# Designing a minibinder for phosphoesterase HXTX

Target, phosphoesterase HXTX: MSLLALAYPNISDKDYQWIQEFREENDELYYGRMEPHFPLVFPVYNQRPETFIEEIKTRSSNHQRIEFTIRCAVMEKDAFTPYWHVLMVPDEGYSRLVKLHDDLYSGKLAEELRMDRPFIPHIGIANSIEQWKCKELVDQINHANLEIMGTINEINVVEYHEEHAETLEKIKLTSNR

Starting design, a 79-residue minibinder: GKLTPAQRAEHDYVVATLRELLDLFAADSKDEAKKERHRKVLADIEGAPGKSVDQLHANPSPDALEFYRDATIVSGQGL

Predicted starting complex, target first:
């Protein structure tokens, strides 16, 4: 059992349906286990839920809702396994997601931050041990003029097991205005 | 042939990391048969340093693929 912090995007029903249909065919690791999401704090182990929730609340308290637009996908090699991942990456909202991520790791979670790779805001949508399959999917998406617009209104603190994820706490970001 | 020092270091790092991920999975899982399959996969990887990491990953057996899925899920890459 691990704890995560993530954001479920507020997007149109049409875009949600497209993502889920794509994932059902192409995302063997996470489809059926997790809804589409932006990761913010990756799995941590041996943390008490109360302590983790309090840290996320504290570190996110100065952050406002984030408007984003996703226009492309990239592929990324897993560091330790033969998997490749296909990730949708926002352009608008990118820097605000990075700042939120960095702030979340700026206190008690600082030693959990992976220092061997940069954080890239993303929604994961596919994975395979076959590199060429992921390349074809990225090319398909990037030729199709993808544009997914949405907002991030809250952070979900999630307890994750091998089979599924459950929200323990919802932490609202402040409203713009 | 023999691994270069750099290839040996990379192999040892990958094995140590996969062992850590296996231990994290095992702490949360009740599936003893799956945990035993995972231990055997890791032992095969550790015991074959003369084969490149790429050879061991290129066409994984069903048990190896099961292990890599669980290790990837535990590590959270690609979430």
């Amino acid at each position: 059992m691990s704890l995560l912090a993530l954001a479920y995007p507020n997007i149109s029903d049409k875009d949600y349906q497209w993502i889920q249909e794509f994932r059902e065919e192409n995302d063997e690791l996470y489809y059926g286990r997790m809804e589409p999401h932006f990761p913010l704090v990756f799995p941590v182990y041996n943390q008490r839920p109360e302590t983790f929730i309090e840290e996320i609340k504290t570190r996110s308290s100065n952050h406002q809702r984030i408007e984003f637009t996703i226009r492309c996908a990239v592929m990324e090699k897993d560091a330790f396994t033969p998997y490749w991942h296909v990730l949708m990456v926002p352009d608008e909202g990118y820097s605000r997601l990075v700042k939120l991520h960095d702030d979340l790791y700026s206190g008690k979670l600082a030693e959990e931050l992976r220092m061997d790779r940069p954080f890239i805001p993303h929604i994961g949508i596919a994975n395979s041990i076959e590199q060429w399959k992921c390349k074809e999917l990225v090319d398909q998406i990037n030729h199709a003029n993808l544009e997914i617009m949405g907002t991030i209104n809250e952070i979900n603190v999630v307890e994750y097991h091998e089979e599924h994820a459950e929200t323990l706490e919802k932490i609202k970001l402040t409203s713009n205005r | 042939g023999k691994l270069t020092p750099a290839q040996r270091a990379e192999h040892d790092y990958v094995v140590a990391t996969l062992r850590e991920l296996l231990d994290l999975f095992a702490a949360d899982s009740k599936d003893e048969a799956k945990k035993e399959r995972h231990r055997k996969v890791l032992a095969d990887i550790e015991g074959a340093p003369g084969k490149s990491v790429d050879q061991l990953h290129a066409n994984p057996s069903p048990d190896a693929l099961e292990f890599y899925r669980d290790a990837t899920i535990v590590s959270g890459q690609g979430l």

The site included an exposed target loop around Phe80, a patch formed by Leu29, Arg33 and Tyr160, and a region around Tyr30, His37 and His122. The binder approached it mainly with helix 1, helix 4 and its C-terminal tail. All structures and binding outcomes here were computed, and none was measured.

Each candidate was made from the working design, the best so far, and compared with it. Substituted residues belong to the binder, and the partners they touch belong to the target.

## 1. P60Q+Y68E

Pro60, in a loop, rested against Ile129, while Tyr68 on helix 4 lay across Thr81, Pro82 and Tyr83. The pair of substitutions was predicted to diminish binding and was dropped.

Gln60 only grazed Ile129, and Glu68 kept just Pro82. Trading two rings for flexible polar side chains probably loosened the packing, though their effects could not be separated.

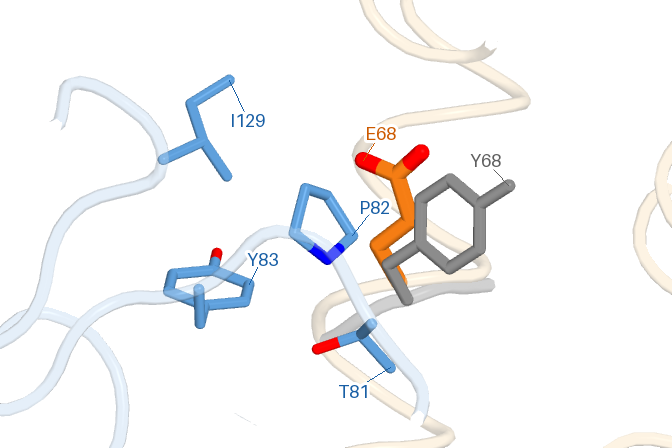
Y68E near target Thr81, Pro82, Tyr83 and Ile129, with the old side chain gray, the new one orange and target residues blue. In every panel, a dashed line is a polar contact in that particular model; the description keeps to bonds found in a majority of the models.

## 2. Q77K

Gln77, in the tail, packed against Asp78 and Ala79 and hydrogen-bonded to Arg117, the Ala79 backbone and, through its own backbone, Tyr30. Lysine here diminished predicted binding, so glutamine stayed.

The lysine merely brushed Asp78, Arg114, Arg117 and His122, and binder Lys34 lost its salt bridge to target Glu162. A glutamine amide both donates and accepts hydrogen bonds. Lysine only donates, and its positive charge probably sat poorly near the target's arginines.

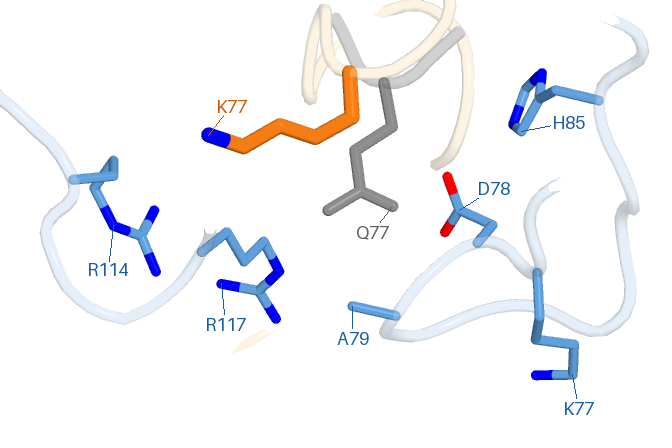
Q77K with target Asp78, Ala79, Arg114 and Arg117.

## 3. K34I+L79E

Lys34 on helix 2 formed a salt bridge with Glu162. Leu79, the binder's last residue, nestled among Tyr30, Met34, His37 and Pro43, with its backbone hydrogen-bonded to His122. This candidate was predicted to diminish binding sharply and was discarded.

The binder could no longer be placed reliably, so new contacts were unknown. Removing the salt bridge or putting a charge in a largely nonpolar pocket could each have been responsible.

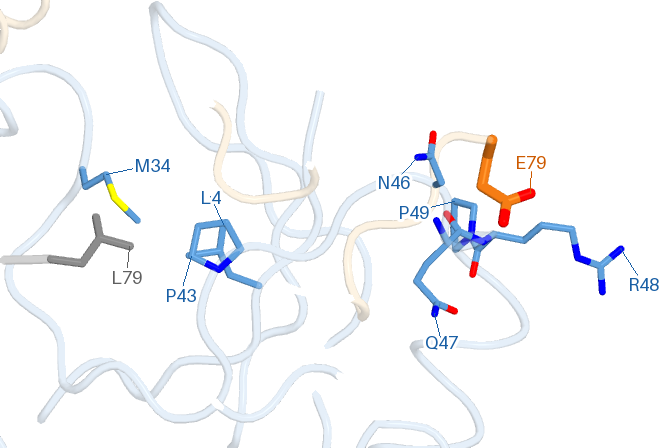
L79E overlaid on the working design's pose, with target Leu4, Met34 and Pro43.

## 4. L18F+L24D

Both leucines sat on helix 1, Leu18 against Phe80 and Leu24 against Tyr45. Predicted binding was essentially unchanged, and neither substitution was kept.

Phe18 still packed on Phe80, while Asp24 hydrogen-bonded to Tyr45 and the Met1 backbone. Elsewhere, binder Asp28 exchanged its bond to target Met1 for one to His161, and binder Lys34 lost its salt bridge. The gains and losses may have cancelled.

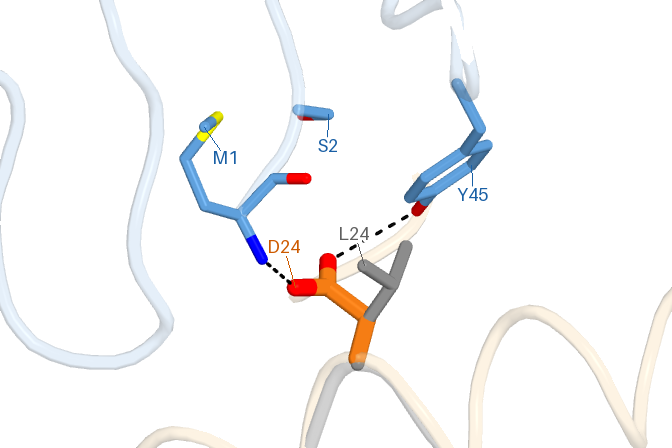
L24D with target Met1, Ser2 and Tyr45, the old binder overlaid on the new pose.

## 5. P49E+S75L

Pro49 lay in a loop without lasting target contact, and Ser75 on helix 4 only skimmed Pro43. Together, the substitutions were predicted to boost binding, and this candidate became the working design.

Glu49 also stayed clear of the target, whereas Leu75 reached Phe80. Binder Val14 and His57 gained contacts with the Phe80 loop, while binder Pro60 and Gln77 lost some of theirs. Added nonpolar packing was one possible explanation, but this candidate could not show which substitution mattered.

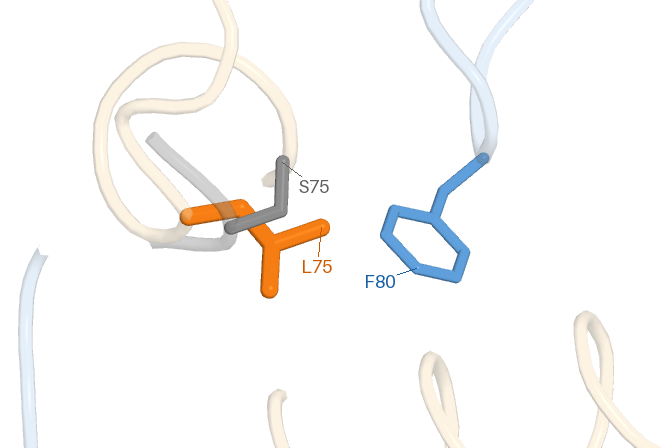
S75L beside target Phe80.

## 6. L75S

This substitution restored serine in place of the leucine that packed on Phe80. The result was a further predicted boost in binding, and it was carried forward.

Ser75 again barely reached Pro43. Binder Leu18 and Pro60 regained target Phe80 and Ile129, respectively, and binder Asp28 bonded to the target's Glu162 backbone. The leucine may have crowded its neighbours. Only P49E now separated the working design from the start, so the net gain belonged to it. Direct contacts did not explain that gain, which might reflect a change in loop shape or overall charge.

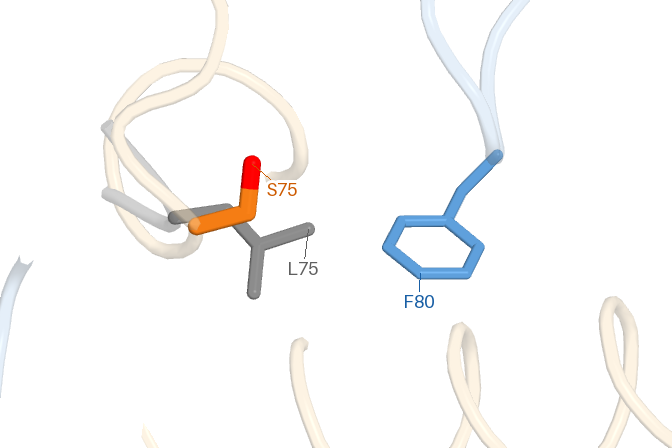
L75S beside target Phe80.

## 7. H57F

His57 on helix 3 packed against Phe80, Thr81 and Pro82, and hydrogen-bonded to Lys77 and the backbones of Phe80 and Thr81. Phenylalanine made no appreciable difference to predicted binding and was not adopted.

Phe57 preserved the packing without the hydrogen bonds, and binder Leu21 joined the contacts on target Phe80. A ring covering this loop appeared to be enough, perhaps because nonpolar contact offset the missing bonds.

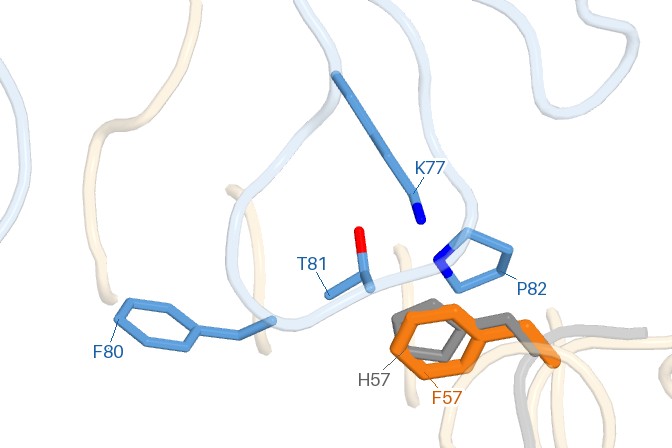
H57F with target Lys77, Phe80, Thr81 and Pro82.

## 8. L18N+H57F

Leu18 and His57 both touched Phe80, the histidine also bonding to the surrounding loop. With both replaced, binding was predicted to diminish, and the working design stood.

Asn18 hydrogen-bonded to the Phe80 backbone instead of packing on that residue, and Phe57 again supplied only packing. Since H57F alone had been neutral, the cost lay with L18N or with the combination.

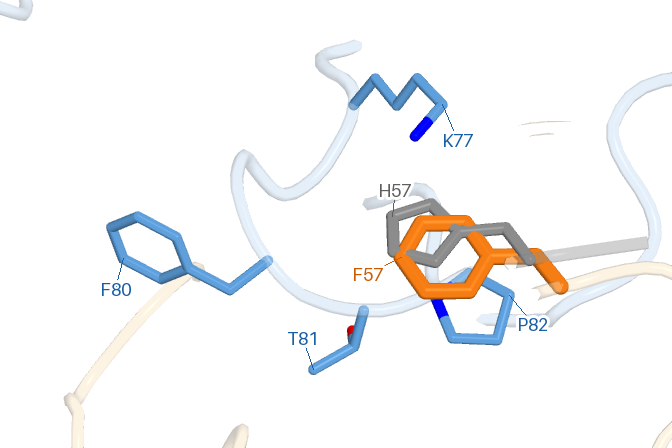
H57F in the double substitution, with target Lys77, Phe80, Thr81 and Pro82.

## 9. Q77R

In the working design, Gln77 hydrogen-bonded to Tyr30, Asp78, Ala79 and Arg117, and its packing extended to Phe80. Arginine was predicted to diminish binding and was rejected.

Arg77 packed on Phe42, but it lost the hydrogen bonds and brought its charge close to Arg114 and Arg117. Together with Q77K, this suggested that a long, positive side chain could not replace a neutral amide in this basic neighbourhood.

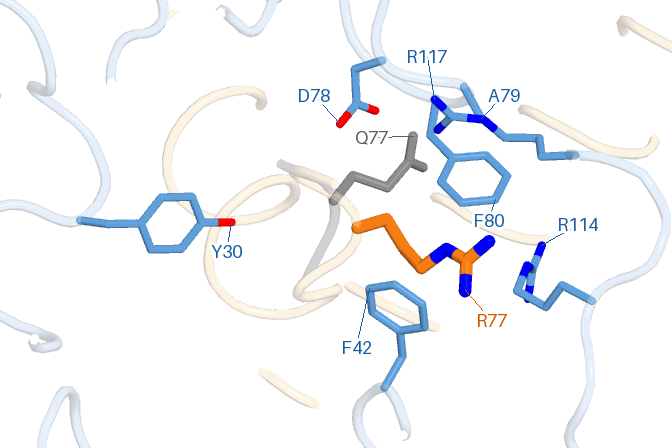
Q77R with target Phe42, Asp78, Arg114 and Arg117.

## 10. T17F+F25H

On helix 1, Thr17 touched Phe80 and Phe25 lay against Glu162. Diminished binding was predicted for the pair, which was set aside.

Phe17 still packed on Phe80, and His25 added a hydrogen bond to Glu162. However, binder Leu18 lost target Phe80, and binder Asp28 and Ser29 lost their bonds to target Glu162. Either new residue may have displaced neighbours that already served the same partner.

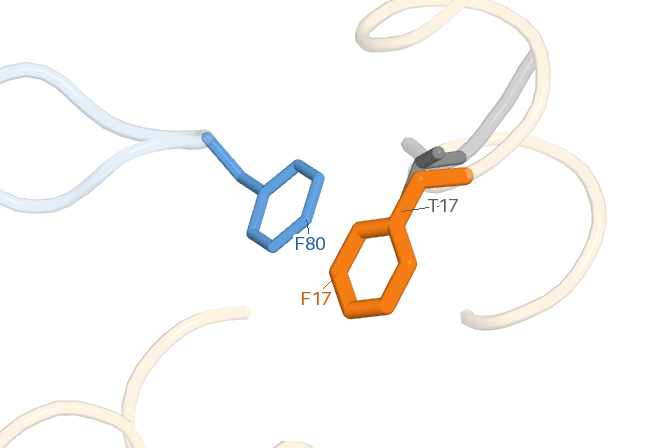
T17F beside target Phe80.

## 11. Y68M+I73S

These two positions lay on helix 4. Tyr68 covered Thr81 and Pro82, while Ile73 packed among Leu29, Arg33 and Tyr160, with a backbone hydrogen bond to Tyr160. The prediction was for greatly diminished binding, so both original residues remained.

Met68 retained the tyrosine's partners. Ser73 hydrogen-bonded to Tyr160 but left the patch uncovered, and binder Asp28 and Ser29 again let go of target Glu162. Losing the branched hydrophobic side chain at 73 was the likelier cause, although it was not tested alone.

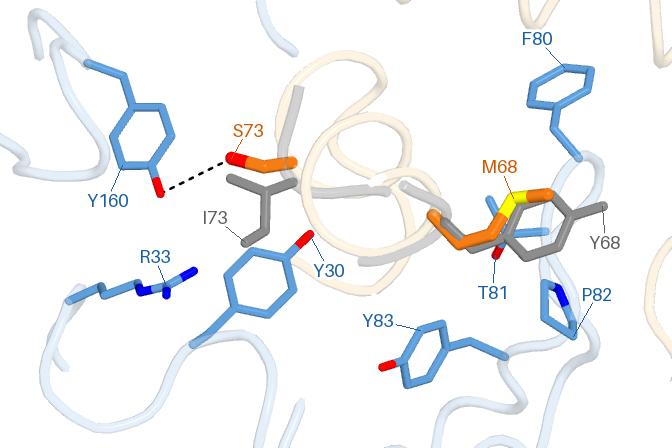
Y68M and I73S with target Arg33, Thr81, Pro82 and Tyr160.

## 12. L18N

Leu18, which packed on Phe80, was now replaced on its own. Predicted binding held about level, and leucine was retained.

Asn18 again bonded to the Phe80 backbone, plausibly compensating for the lost packing. L18N and H57F were thus each tolerated alone but not together, suggesting that the binder's hold on this loop could absorb only one of the two changes.

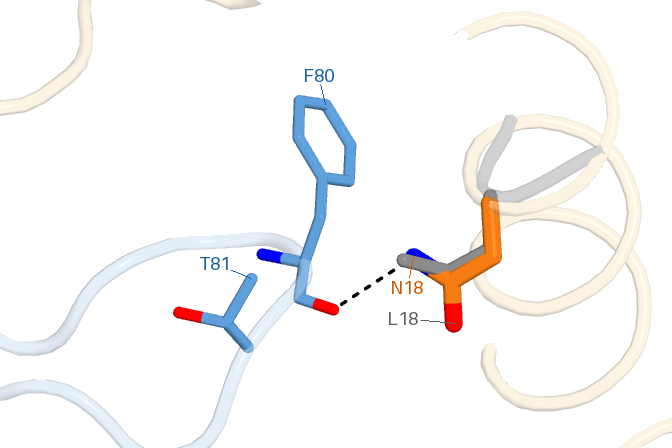
L18N with target Phe80 and Thr81.

## 13. S75M

Ser75 had only a faint contact with Pro43. Methionine in its place was predicted to diminish binding and was not kept.

Like leucine before it, Met75 packed on Phe80, and binder Gln77 lost its packing on target Ala79. Both larger residues fared worse than serine alongside Glu49, possibly because bulk here disturbed the seating of the nearby tail.

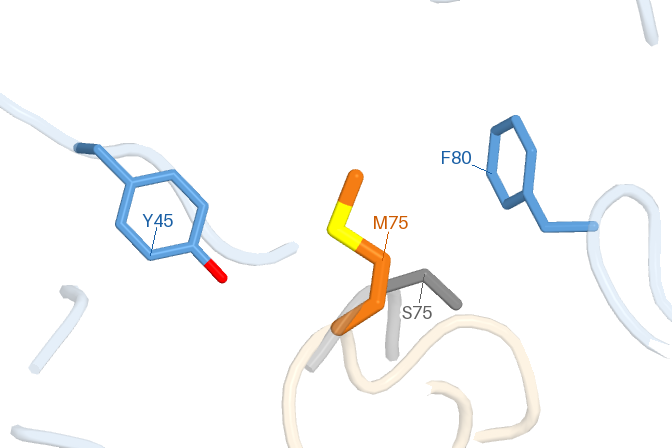
S75M with target Tyr45 and Phe80.

## 14. V14I

Val14 on helix 1 was one of several residues packing around Phe80. Isoleucine left predicted binding much as it was, and the working design was unchanged.

Ile14 kept that contact, and binder Leu21 and Ser75 also reached target Phe80. Meanwhile, binder His57 lost a bond to target Thr81, and binder Ile73 lost packing on target Tyr160. There seemed to be room for an extra carbon but little to gain from it.

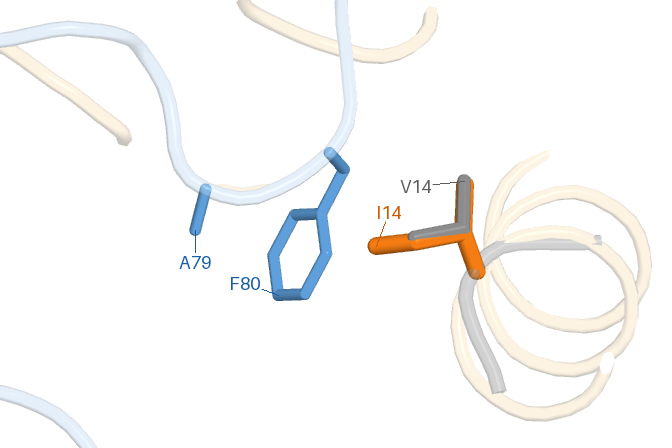
V14I with target Ala79 and Phe80.

## 15. K34Y

By this stage, Lys34 on helix 2 made only a glancing contact with Glu162. Tyrosine was predicted to diminish binding severely and was discarded.

No dependable placement of the binder emerged, a loss that so light a contact did not explain. Lysine may have mattered for charge balance or for the binder's own fold. Both candidates lacking it lost the pose, so the earlier result could not be pinned on L79E.

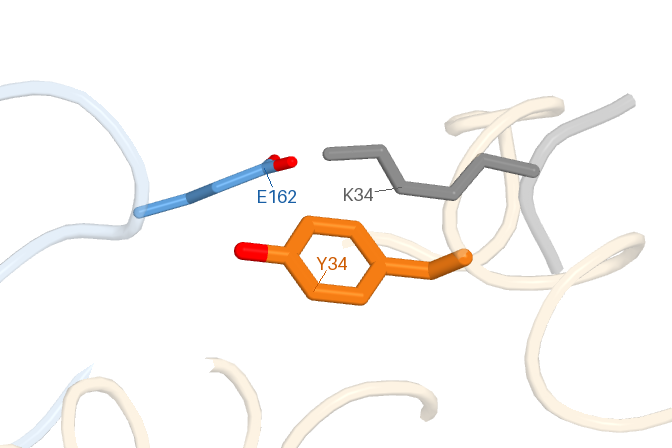
K34Y overlaid on the working design's pose, with target Glu162.

## 16. R69K

Arg69 on helix 4 formed a salt bridge with Glu28 and packed on Leu29 and Tyr83. Binding was predicted to stay about the same, so arginine remained.

Lys69 reproduced all these contacts. A positive tip on a long aliphatic stem appeared sufficient, whichever residue supplied it.

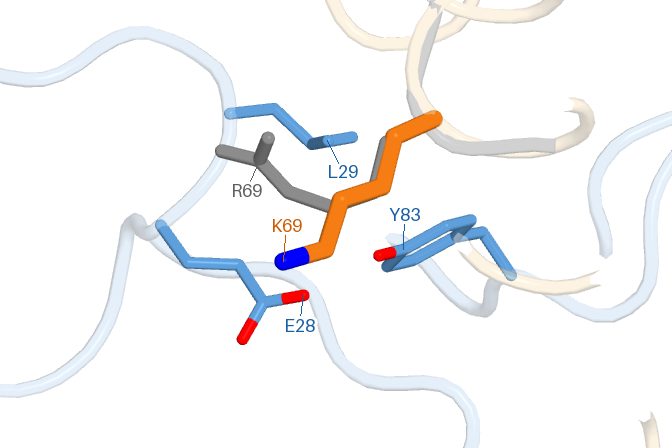
R69K with target Glu28, Leu29 and Tyr83.

## The resulting design

The best design was candidate 6: GKLTPAQRAEHDYVVATLRELLDLFAADSKDEAKKERHRKVLADIEGAEGKSVDQLHANPSPDALEFYRDATIVSGQGL

It differed from the start only by P49E, yet it was predicted to boost binding greatly, with a confidently modelled interface.

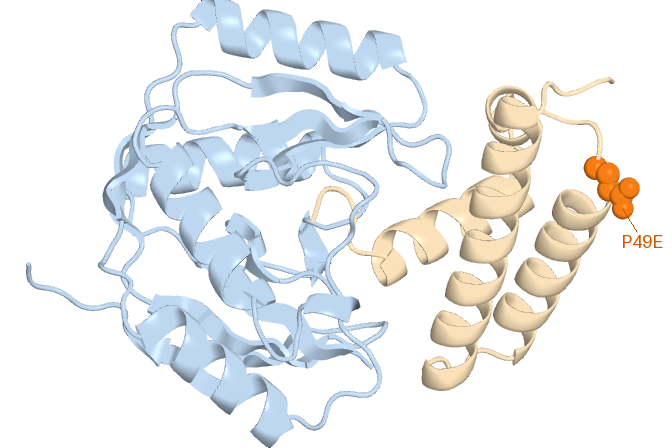
The final complex, with the target pale blue, the binder pale orange and the side chain that differs from the start shown as orange spheres.

## What the predictions favored

The modelled interface surrounded the target's Phe80 loop with binder Tyr13, Val14, Thr17, Leu18, His57 and Tyr68. Modest changes there were tolerated singly, but further packing on Phe80 brought no demonstrable benefit.

On the binder's helix 4 and tail, the predictions favored a long positive side chain at 69 facing target Glu28, a small residue at 75, and a neutral amide at 77 beside target Arg117. Hydrophobic Ile73 and Leu79 filled nonpolar patches and appeared worth preserving, though each was changed only in a pair. Lys34 and Glu49 were also favored despite little or no direct contact.

The predictions argued against positive charge at binder position 77, bulk at 75, replacing Lys34, and combining L18N with H57F. A new contact counted for little when neighbouring residues lost theirs.